# Nanobody swaps against a DnaB-like helicase domain

The target is a DNA helicase DnaB-like N-terminal domain-containing protein from Candidatus Portnoybacteria.

Target sequence: MKKGKREGEEIKTIDFIRKIPPQAVEAEIVLLQTIFFDNQVASEARDIISDSGEEFYRHAHEIIYRAMISILKRGGTIDLITLIDELRRQDKLDTVGGTYYLDQLFLKEAPTMKTAEYCPANAEHYAHIIVQKYLLRKIISIGWEVIERANNEDEMRVIISKMRKIKTMIDELIVEVKRRA

Starting nanobody, numbered sequentially along the chain: QVQLVESGGGVVQTGDSLMLSCTVSGHTLSVLDSGWFRQTPRKQREFVAAIQAFNGATIYGNSVKGRFTVSRDNAKNMVYLRMNSLKPEDTAVYFCAVSRNWGIESPGAGDYHYWGQGTQVTVSS

The two are predicted to dock like this:
Amino acid sequence: MKKGKREGEEIKTIDFIRKIPPQAVEAEIVLLQTIFFDNQVASEARDIISDSGEEFYRHAHEIIYRAMISILKRGGTIDLITLIDELRRQDKLDTVGGTYYLDQLFLKEAPTMKTAEYCPANAEHYAHIIVQKYLLRKIISIGWEVIERANNEDEMRVIISKMRKIKTMIDELIVEVKRRA
Amino acid sequence: QVQLVESGGGVVQTGDSLMLSCTVSGHTLSVLDSGWFRQTPRKQREFVAAIQAFNGATIYGNSVKGRFTVSRDNAKNMVYLRMNSLKPEDTAVYFCAVSRNWGIESPGAGDYHYWGQGTQVTVSS
Repeated sequence: MKKGKREGEEIKTIDFIRKIPPQAVEAEIVLLQTIFFDNQVASEARDIISDSGEEFYRHAHEIIYRAMISILKRGGTIDLITLIDELRRQDKLDTVGGTYYLDQLFLKEAPTMKTAEYCPANAEHYAHIIVQKYLLRKIISIGWEVIERANNEDEMRVIISKMRKIKTMIDELIVEVKRRA
Repeated sequence: QVQLVESGGGVVQTGDSLMLSCTVSGHTLSVLDSGWFRQTPRKQREFVAAIQAFNGATIYGNSVKGRFTVSRDNAKNMVYLRMNSLKPEDTAVYFCAVSRNWGIESPGAGDYHYWGQGTQVTVSS
């Protein structure tokens, strides 16, 4: 009977950080779809998500969101033609997956939701979920840096600075959780 | 600001080995997914290799699997690409890239937020 080879090998392979980060990719997709079909939703989303779109997990979604905001800032209307044109102007169309990915998001293969189900009231909930997941990702990343620096006995001032950042993000997360409740 | 600087490119012969380095400044490498891409004059960037944040898991493009090794040194904030058994078709500009997020399973150029200027690798036949 061989017990356990619970030596350092098994312990070392246990990831302290989960492989799948906190994310809400489906909420990102539905929020972008809602803005696409009802451009007025963008103003509500912009109250919650920054214009940079850094809160999005998928970089392609961040780029698409910024392009949508750019179109609206110039007084334009978001549709597939204007969105493709804007992404081309920014030299970002290939980066987001080309017209193929935009078609998957906004046309034929889009998730089946009736136009009435793209209700603007749900857009705020999706935006808050995206921000909540963003804050959790930041807490994990900065928390890891604190652990590493403490373990290597790095400069205390740097460690304290990063811990203060975590505290700020926890305060923001508490607000976000309350708004969803 | 996050800045990436590649080095170690050059001209080598078919069958040679070469190691590229990428110095990352402005952020902590251990919490970033990072990797290498390459581009020929025909302009399409091809994924080469990636190393994930935290656990350091590696992913390789099919054309380099078994020949190239990606690694990193978190203490020095550096990413490396060791290229063995080089072929003329490996000739390209090699770019280092990092993402603000982790958990990228099928790396594409659009998944990475910060890029270096690139370093030329030329493999003579």

All structures and binding outcomes here are computer predictions, not measurements.

## Serine 30 to threonine, aspartate 111 to lysine, histidine 113 to tryptophan

In the binder's CDR1 loop, Ser30 hydrogen-bonds to target Glu148. In CDR3, Asp111 grazes target His59, and His113 rests against it.

The variant underperforms the starting sequence by a wide margin in silico and is dropped. It has no reliable docking arrangement, so no single swap can be blamed.

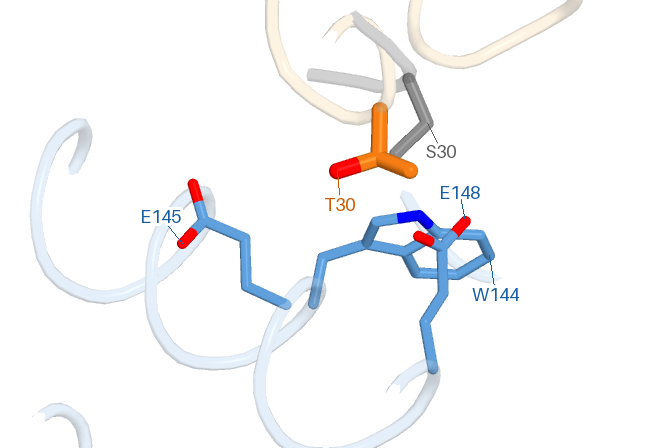
Serine 30 to threonine, overlaid on the starting pose near target Trp144, Glu145 and Glu148, with the old side chain gray, the new orange and the target blue. In every panel, a dashed line is a polar contact in that particular model; a bond that most other predictions lack is treated as absent in the text.

## Arginine 100 to alanine

Binder Arg100, in CDR3, forms a salt bridge with target Glu62.

Alanine outperforms arginine in silico, and this variant becomes the parent sequence. Ala100 makes no lasting contact, but binder Trp102 gains packing against target Arg18. A smaller side chain may let the loop settle differently, offsetting the lost bridge.

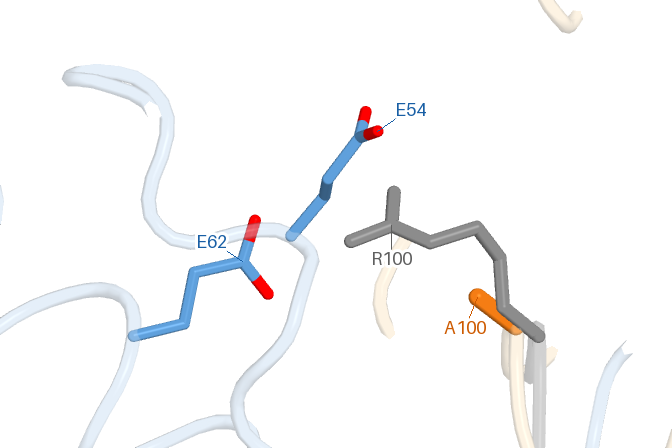
Arginine 100 to alanine, with target Glu54 and Glu62.

## Threonine 28 to serine, serine 30 to threonine, glycine 103 to arginine

Binder Thr28 and Ser30 hydrogen-bond to Glu145 and Glu148, respectively, on a target helix. Binder Gly103 brushes target Arg18, Pro21 and Tyr57.

In silico, the trio badly underperforms the parent sequence, which stays. No dependable pose emerges. Arginine may crowd the glycine's niche or repel target Arg18, though the CDR1 swaps could also matter.

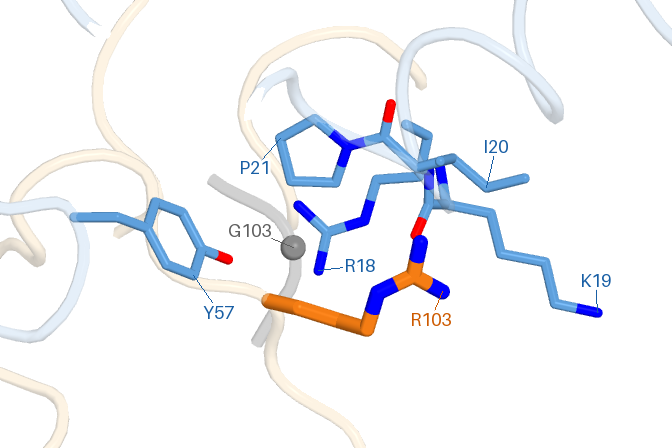
Glycine 103 to arginine, overlaid on the parent pose near target Arg18, Pro21 and Tyr57.

## Glutamine 52 to asparagine, asparagine 55 to threonine

Both CDR2 residues lie against target Arg18, and Gln52 also hydrogen-bonds to it.

The pair strongly underperforms in silico and is discarded. Its placement is uncertain, but asparagine, one carbon shorter than glutamine, may fail to reach the arginine.

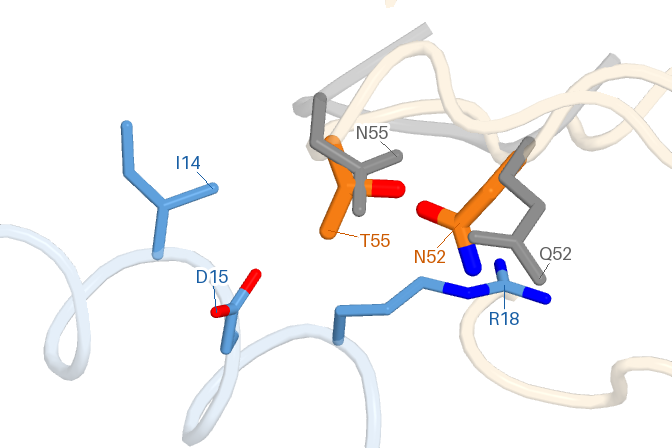
Glutamine 52 to asparagine and asparagine 55 to threonine, overlaid on the parent pose near target Ile14, Asp15 and Arg18.

## Serine 106 to leucine, proline 107 to threonine, aspartate 111 to glutamate

In CDR3, Ser106 and Pro107 have no regular partner, while Asp111 skims target His59.

This variant outperforms in silico, and all three swaps enter the parent sequence. Glu111 forms a salt bridge with target Arg58, and the binder's Gly103 backbone gains a hydrogen bond to target Tyr57. Leu106 and Thr107 remain unengaged, so glutamate's longer reach is a plausible explanation, although it is not tested alone.

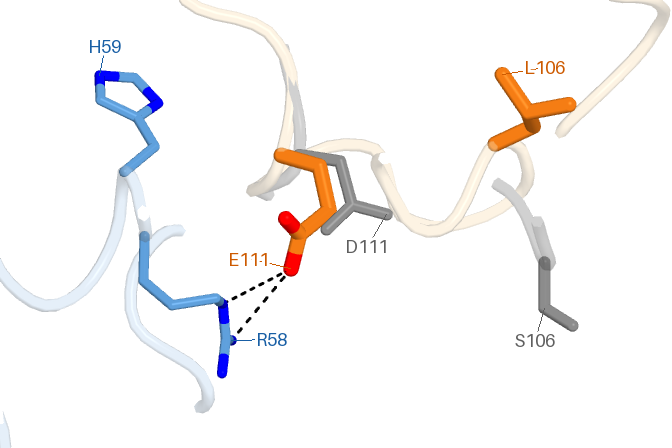
Aspartate 111 to glutamate and serine 106 to leucine, with target Arg58 and His59.

## Glutamine 52 to tyrosine, phenylalanine 54 to glutamine, glutamate 111 to arginine

Binder Gln52 now only grazes target Arg18. Binder Phe54 lies against target Trp144, and Glu111 pairs with target Arg58.

The parent sequence holds, as the variant underperforms heavily in silico and cannot be placed with confidence. Losing aromatic packing and putting a positive charge beside target Arg58 could both contribute.

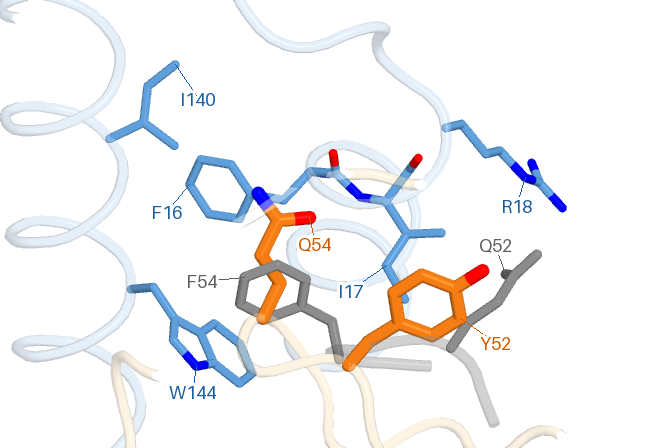
Phenylalanine 54 to glutamine and glutamine 52 to tyrosine, with target Ile17, Arg18 and Trp144.

## Asparagine 101 to glutamate, glycine 110 to serine

Binder Asn101 nestles against target Tyr57, hydrogen-bonding to its backbone and to target Arg137. The binder's Gly110 backbone bonds to target His59.

These swaps underperform in silico and are not kept. The pose shifts: Glu101 forms a salt bridge with target Arg137, Ser110 meets target Thr95, and binder Asn74 bonds to target Glu148. The new contacts apparently do not repay the lost hydrogen bonds to Tyr57 and His59.

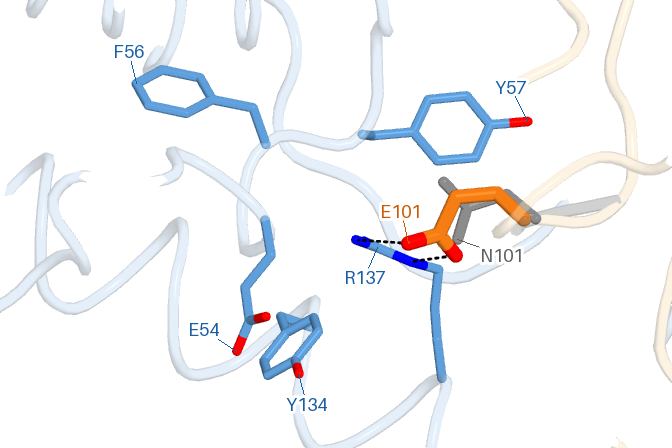
Asparagine 101 to glutamate, with target Tyr57 and Arg137.

## Asparagine 101 to tyrosine, glycine 110 to threonine, tyrosine 112 to phenylalanine

Binder Asn101 links target Tyr57 and Arg137, while the backbones of binder Gly110 and Tyr112 hydrogen-bond to target His59.

Underperforming severely in silico, the variant is set aside. Its binding geometry is unresolved. A tyrosine ring may not fit the asparagine's site, and threonine may restrict a backbone shape that glycine allows.

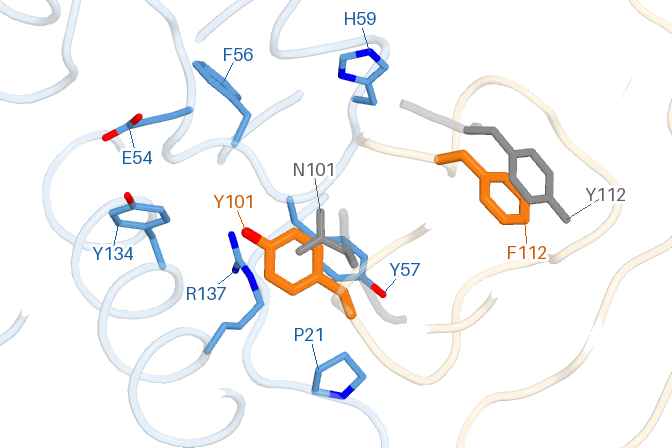
Asparagine 101 to tyrosine and tyrosine 112 to phenylalanine, with target Tyr57, His59 and Arg137.

## Glutamine 52 to asparagine and asparagine 55 to threonine, on the current parent

In this background, binder Asn55 lies against target Arg18, which Gln52 touches lightly.

The variant greatly underperforms in silico and is dropped. Asn52 has no stable contact, and Thr55 only brushes the arginine. Binder His113 gains a hydrogen bond to target His59, but binder Ser30 loses its bond to target Glu148. This suggests that CDR2 helps seat the other loops.

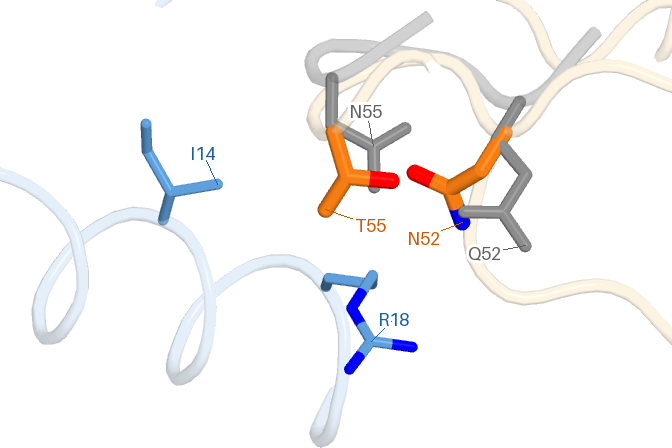
Glutamine 52 to asparagine and asparagine 55 to threonine, with target Ile14 and Arg18.

## Glutamine 52 to tyrosine, tyrosine 112 to phenylalanine, histidine 113 to phenylalanine

Binder Gln52 skims target Arg18, and the Tyr112 backbone bonds to target His59. Binder His113 rests on that histidine and hydrogen-bonds to target Glu62.

The parent sequence far outperforms this variant in silico and is retained. No trustworthy pose is found. Phenylalanine cannot reproduce histidine's side-chain hydrogen bonding, and tyrosine may be too bulky at 52.

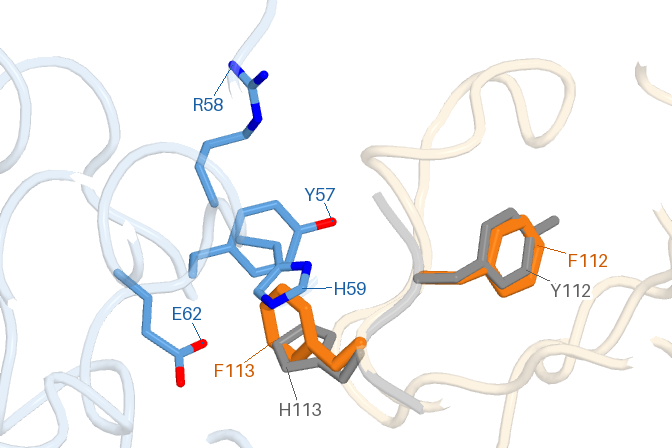
Histidine 113 and tyrosine 112 to phenylalanine, overlaid on the parent pose near target His59 and Glu62.

## Aspartate 33 to glutamate, alanine 100 to arginine

Neither Asp33 in CDR1 nor Ala100 in CDR3 consistently contacts the target.

Together the swaps outperform in silico and join the parent sequence. Glu33 reaches target Arg18 to form a salt bridge. Restored Arg100 lies against target Glu54 and pairs with target Glu62, which loses its bond to binder His113. Since removing Arg100 helped earlier, Glu33 may drive the gain, or arginine's value may depend on its surroundings.

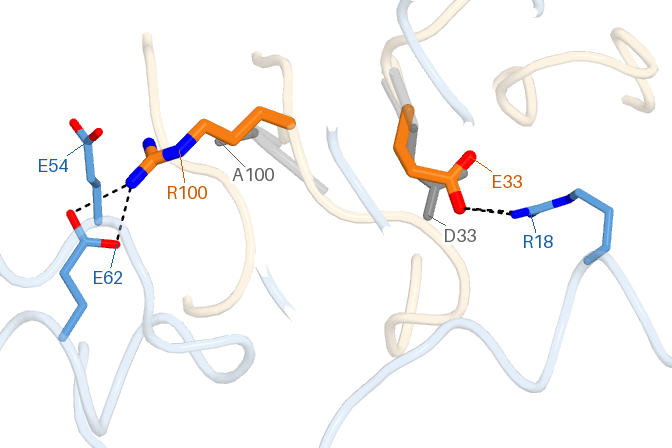
Aspartate 33 to glutamate and alanine 100 to arginine, with target Arg18, Glu54 and Glu62.

## Asparagine 55 to aspartate, glycine 108 to leucine

Binder Asn55 sits against target Arg18, whereas Gly108 in CDR3 has no steady partner.

The result is roughly a tie in silico, so the parent sequence stays. Leu108 finds no partner, and Asp55 merely grazes the arginine, forming no salt bridge despite its charge.

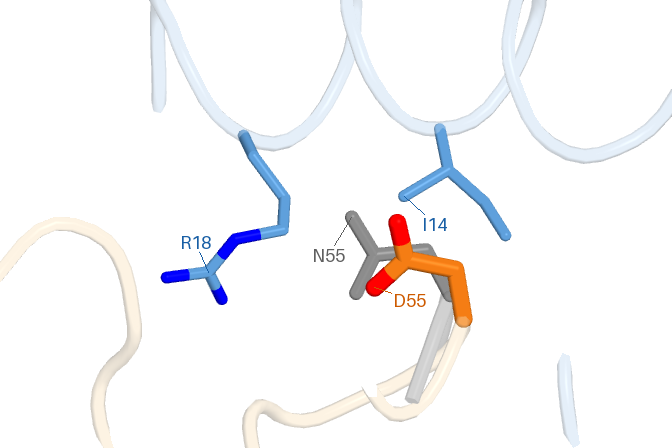
Asparagine 55 to aspartate, with target Ile14 and Arg18.

## Glycine 108 to leucine

Binder Gly108, which lacks a lasting target contact, is now swapped alone.

The variant about matches the parent sequence in silico and is not adopted. Leucine also stays unengaged, probably because this position lies outside the interface.

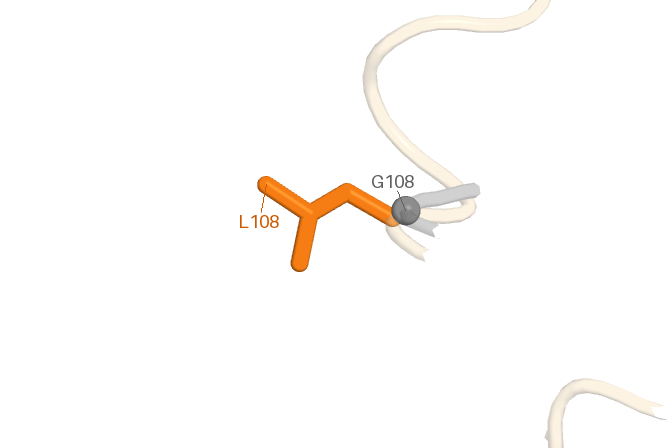
Glycine 108 to leucine, with no target residue close enough to draw.

## Alanine 57 to serine, glutamate 105 to phenylalanine, glycine 108 to leucine

The binder's Ala57 in CDR2 and Glu105 and Gly108 in CDR3 make no persistent target contacts.

Performance in silico is essentially level, leaving the parent sequence in place. The replacements make no steady contacts either, which likely explains their neutrality.

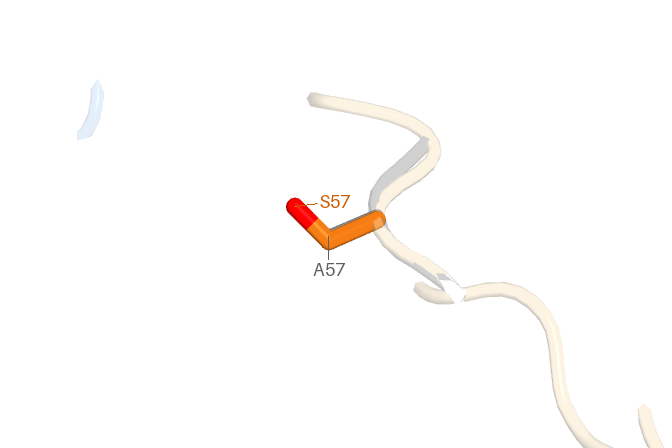
Alanine 57 to serine, with no target residue near enough to show.

## Serine 30 to asparagine, alanine 53 to leucine, tyrosine 112 to glutamate

Binder Ser30 hydrogen-bonds to target Glu148. Binder Ala53 and Tyr112 lightly touch target Arg18 and His59, respectively.

This combination sharply underperforms in silico and is rejected. Without a credible pose the cause is unclear, though larger side chains at 30 and 53 may crowd the interface.

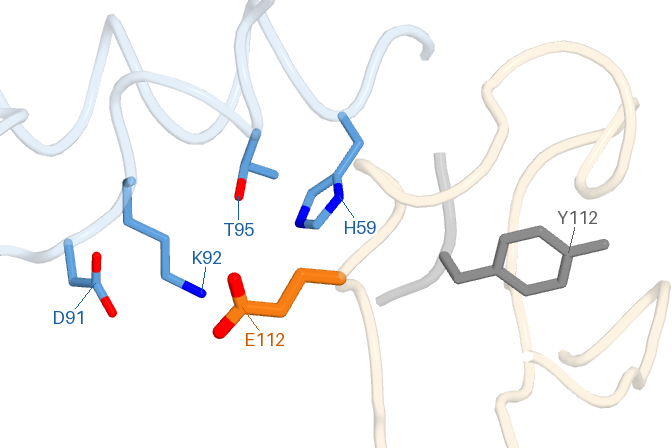
Tyrosine 112 to glutamate, overlaid on the parent pose near target His59, Asp91, Lys92 and Thr95.

## Asparagine 55 to aspartate

Binder Asn55, resting against target Arg18, is the only residue swapped.

In silico the variant is about even with the parent sequence, which is kept. Asp55 only brushes the arginine, while binder Trp102 gains packing against target Ile17. A nearby opposite charge seems to add little without the geometry for a salt bridge.

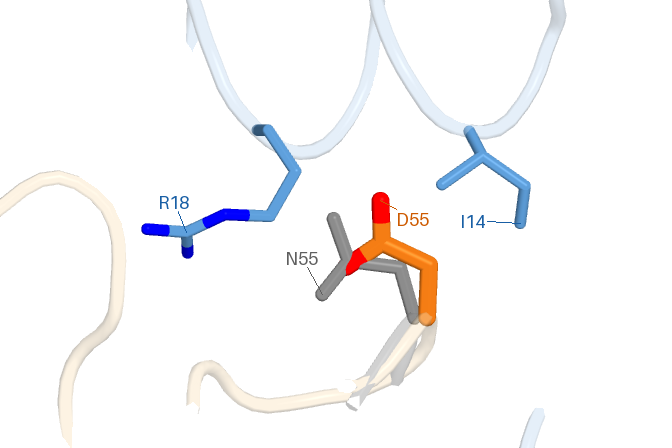
Asparagine 55 to aspartate, beside target Ile14 and Arg18.

## The final design and what the target wants

The best design is the variant that introduces Glu33 and restores Arg100. It far outperforms the start in silico, with a confidently predicted interface. Its net swaps are aspartate 33 to glutamate, serine 106 to leucine, proline 107 to threonine and aspartate 111 to glutamate.

Final sequence: QVQLVESGGGVVQTGDSLMLSCTVSGHTLSVLESGWFRQTPRKQREFVAAIQAFNGATIYGNSVKGRFTVSRDNAKNMVYLRMNSLKPEDTAVYFCAVSRNWGIELTGAGEYHYWGQGTQVTVSS

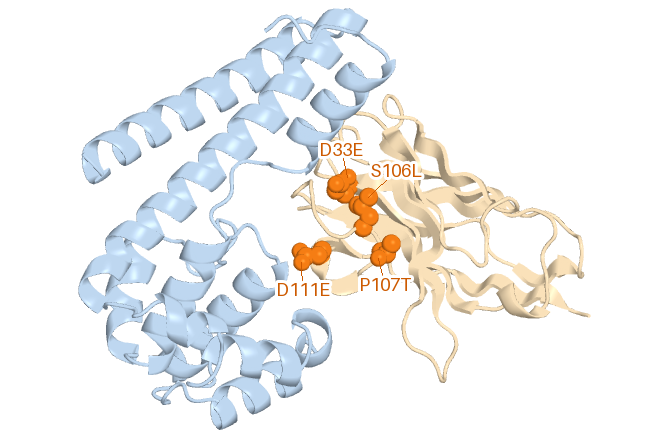
The final complex, with the target pale blue, the binder pale orange and side chains that differ from the start as orange spheres.

The predictions favor a binder with a nonpolar center. Its Trp102 lies against target Arg18, Pro21, Arg137 and Ile140, while its Val31 and Phe54 cover target Trp144. Trp102 and Val31 are never swapped, so their importance is inferred from contacts alone.

Around that center, they favor compact polar side chains: binder Thr28 and Ser30 for target Glu145 and Glu148, and binder Asn101 for target Tyr57 and Arg137. Binder glycines 103 and 110 supply backbone hydrogen bonds to target Tyr57 and His59.

They also favor acids long enough to reach the target's arginines, with binder Glu33 meeting Arg18 and Glu111 meeting Arg58, although neither swap is tested alone. Binder Gln52 and Asn55 also flank target Arg18, and aspartate is tolerated at 55. Binder Arg100 pairs with target Glu62 but appears dispensable.

The predictions disfavor combinations that put a positive charge at binder position 111, replace Ser30, Gln52 or Phe54, or alter Asn101, Gly103, Gly110, Tyr112 or His113, though individual blame remains uncertain. The swaps tried at binder positions 57, 105 and 108 leave predicted binding about the same.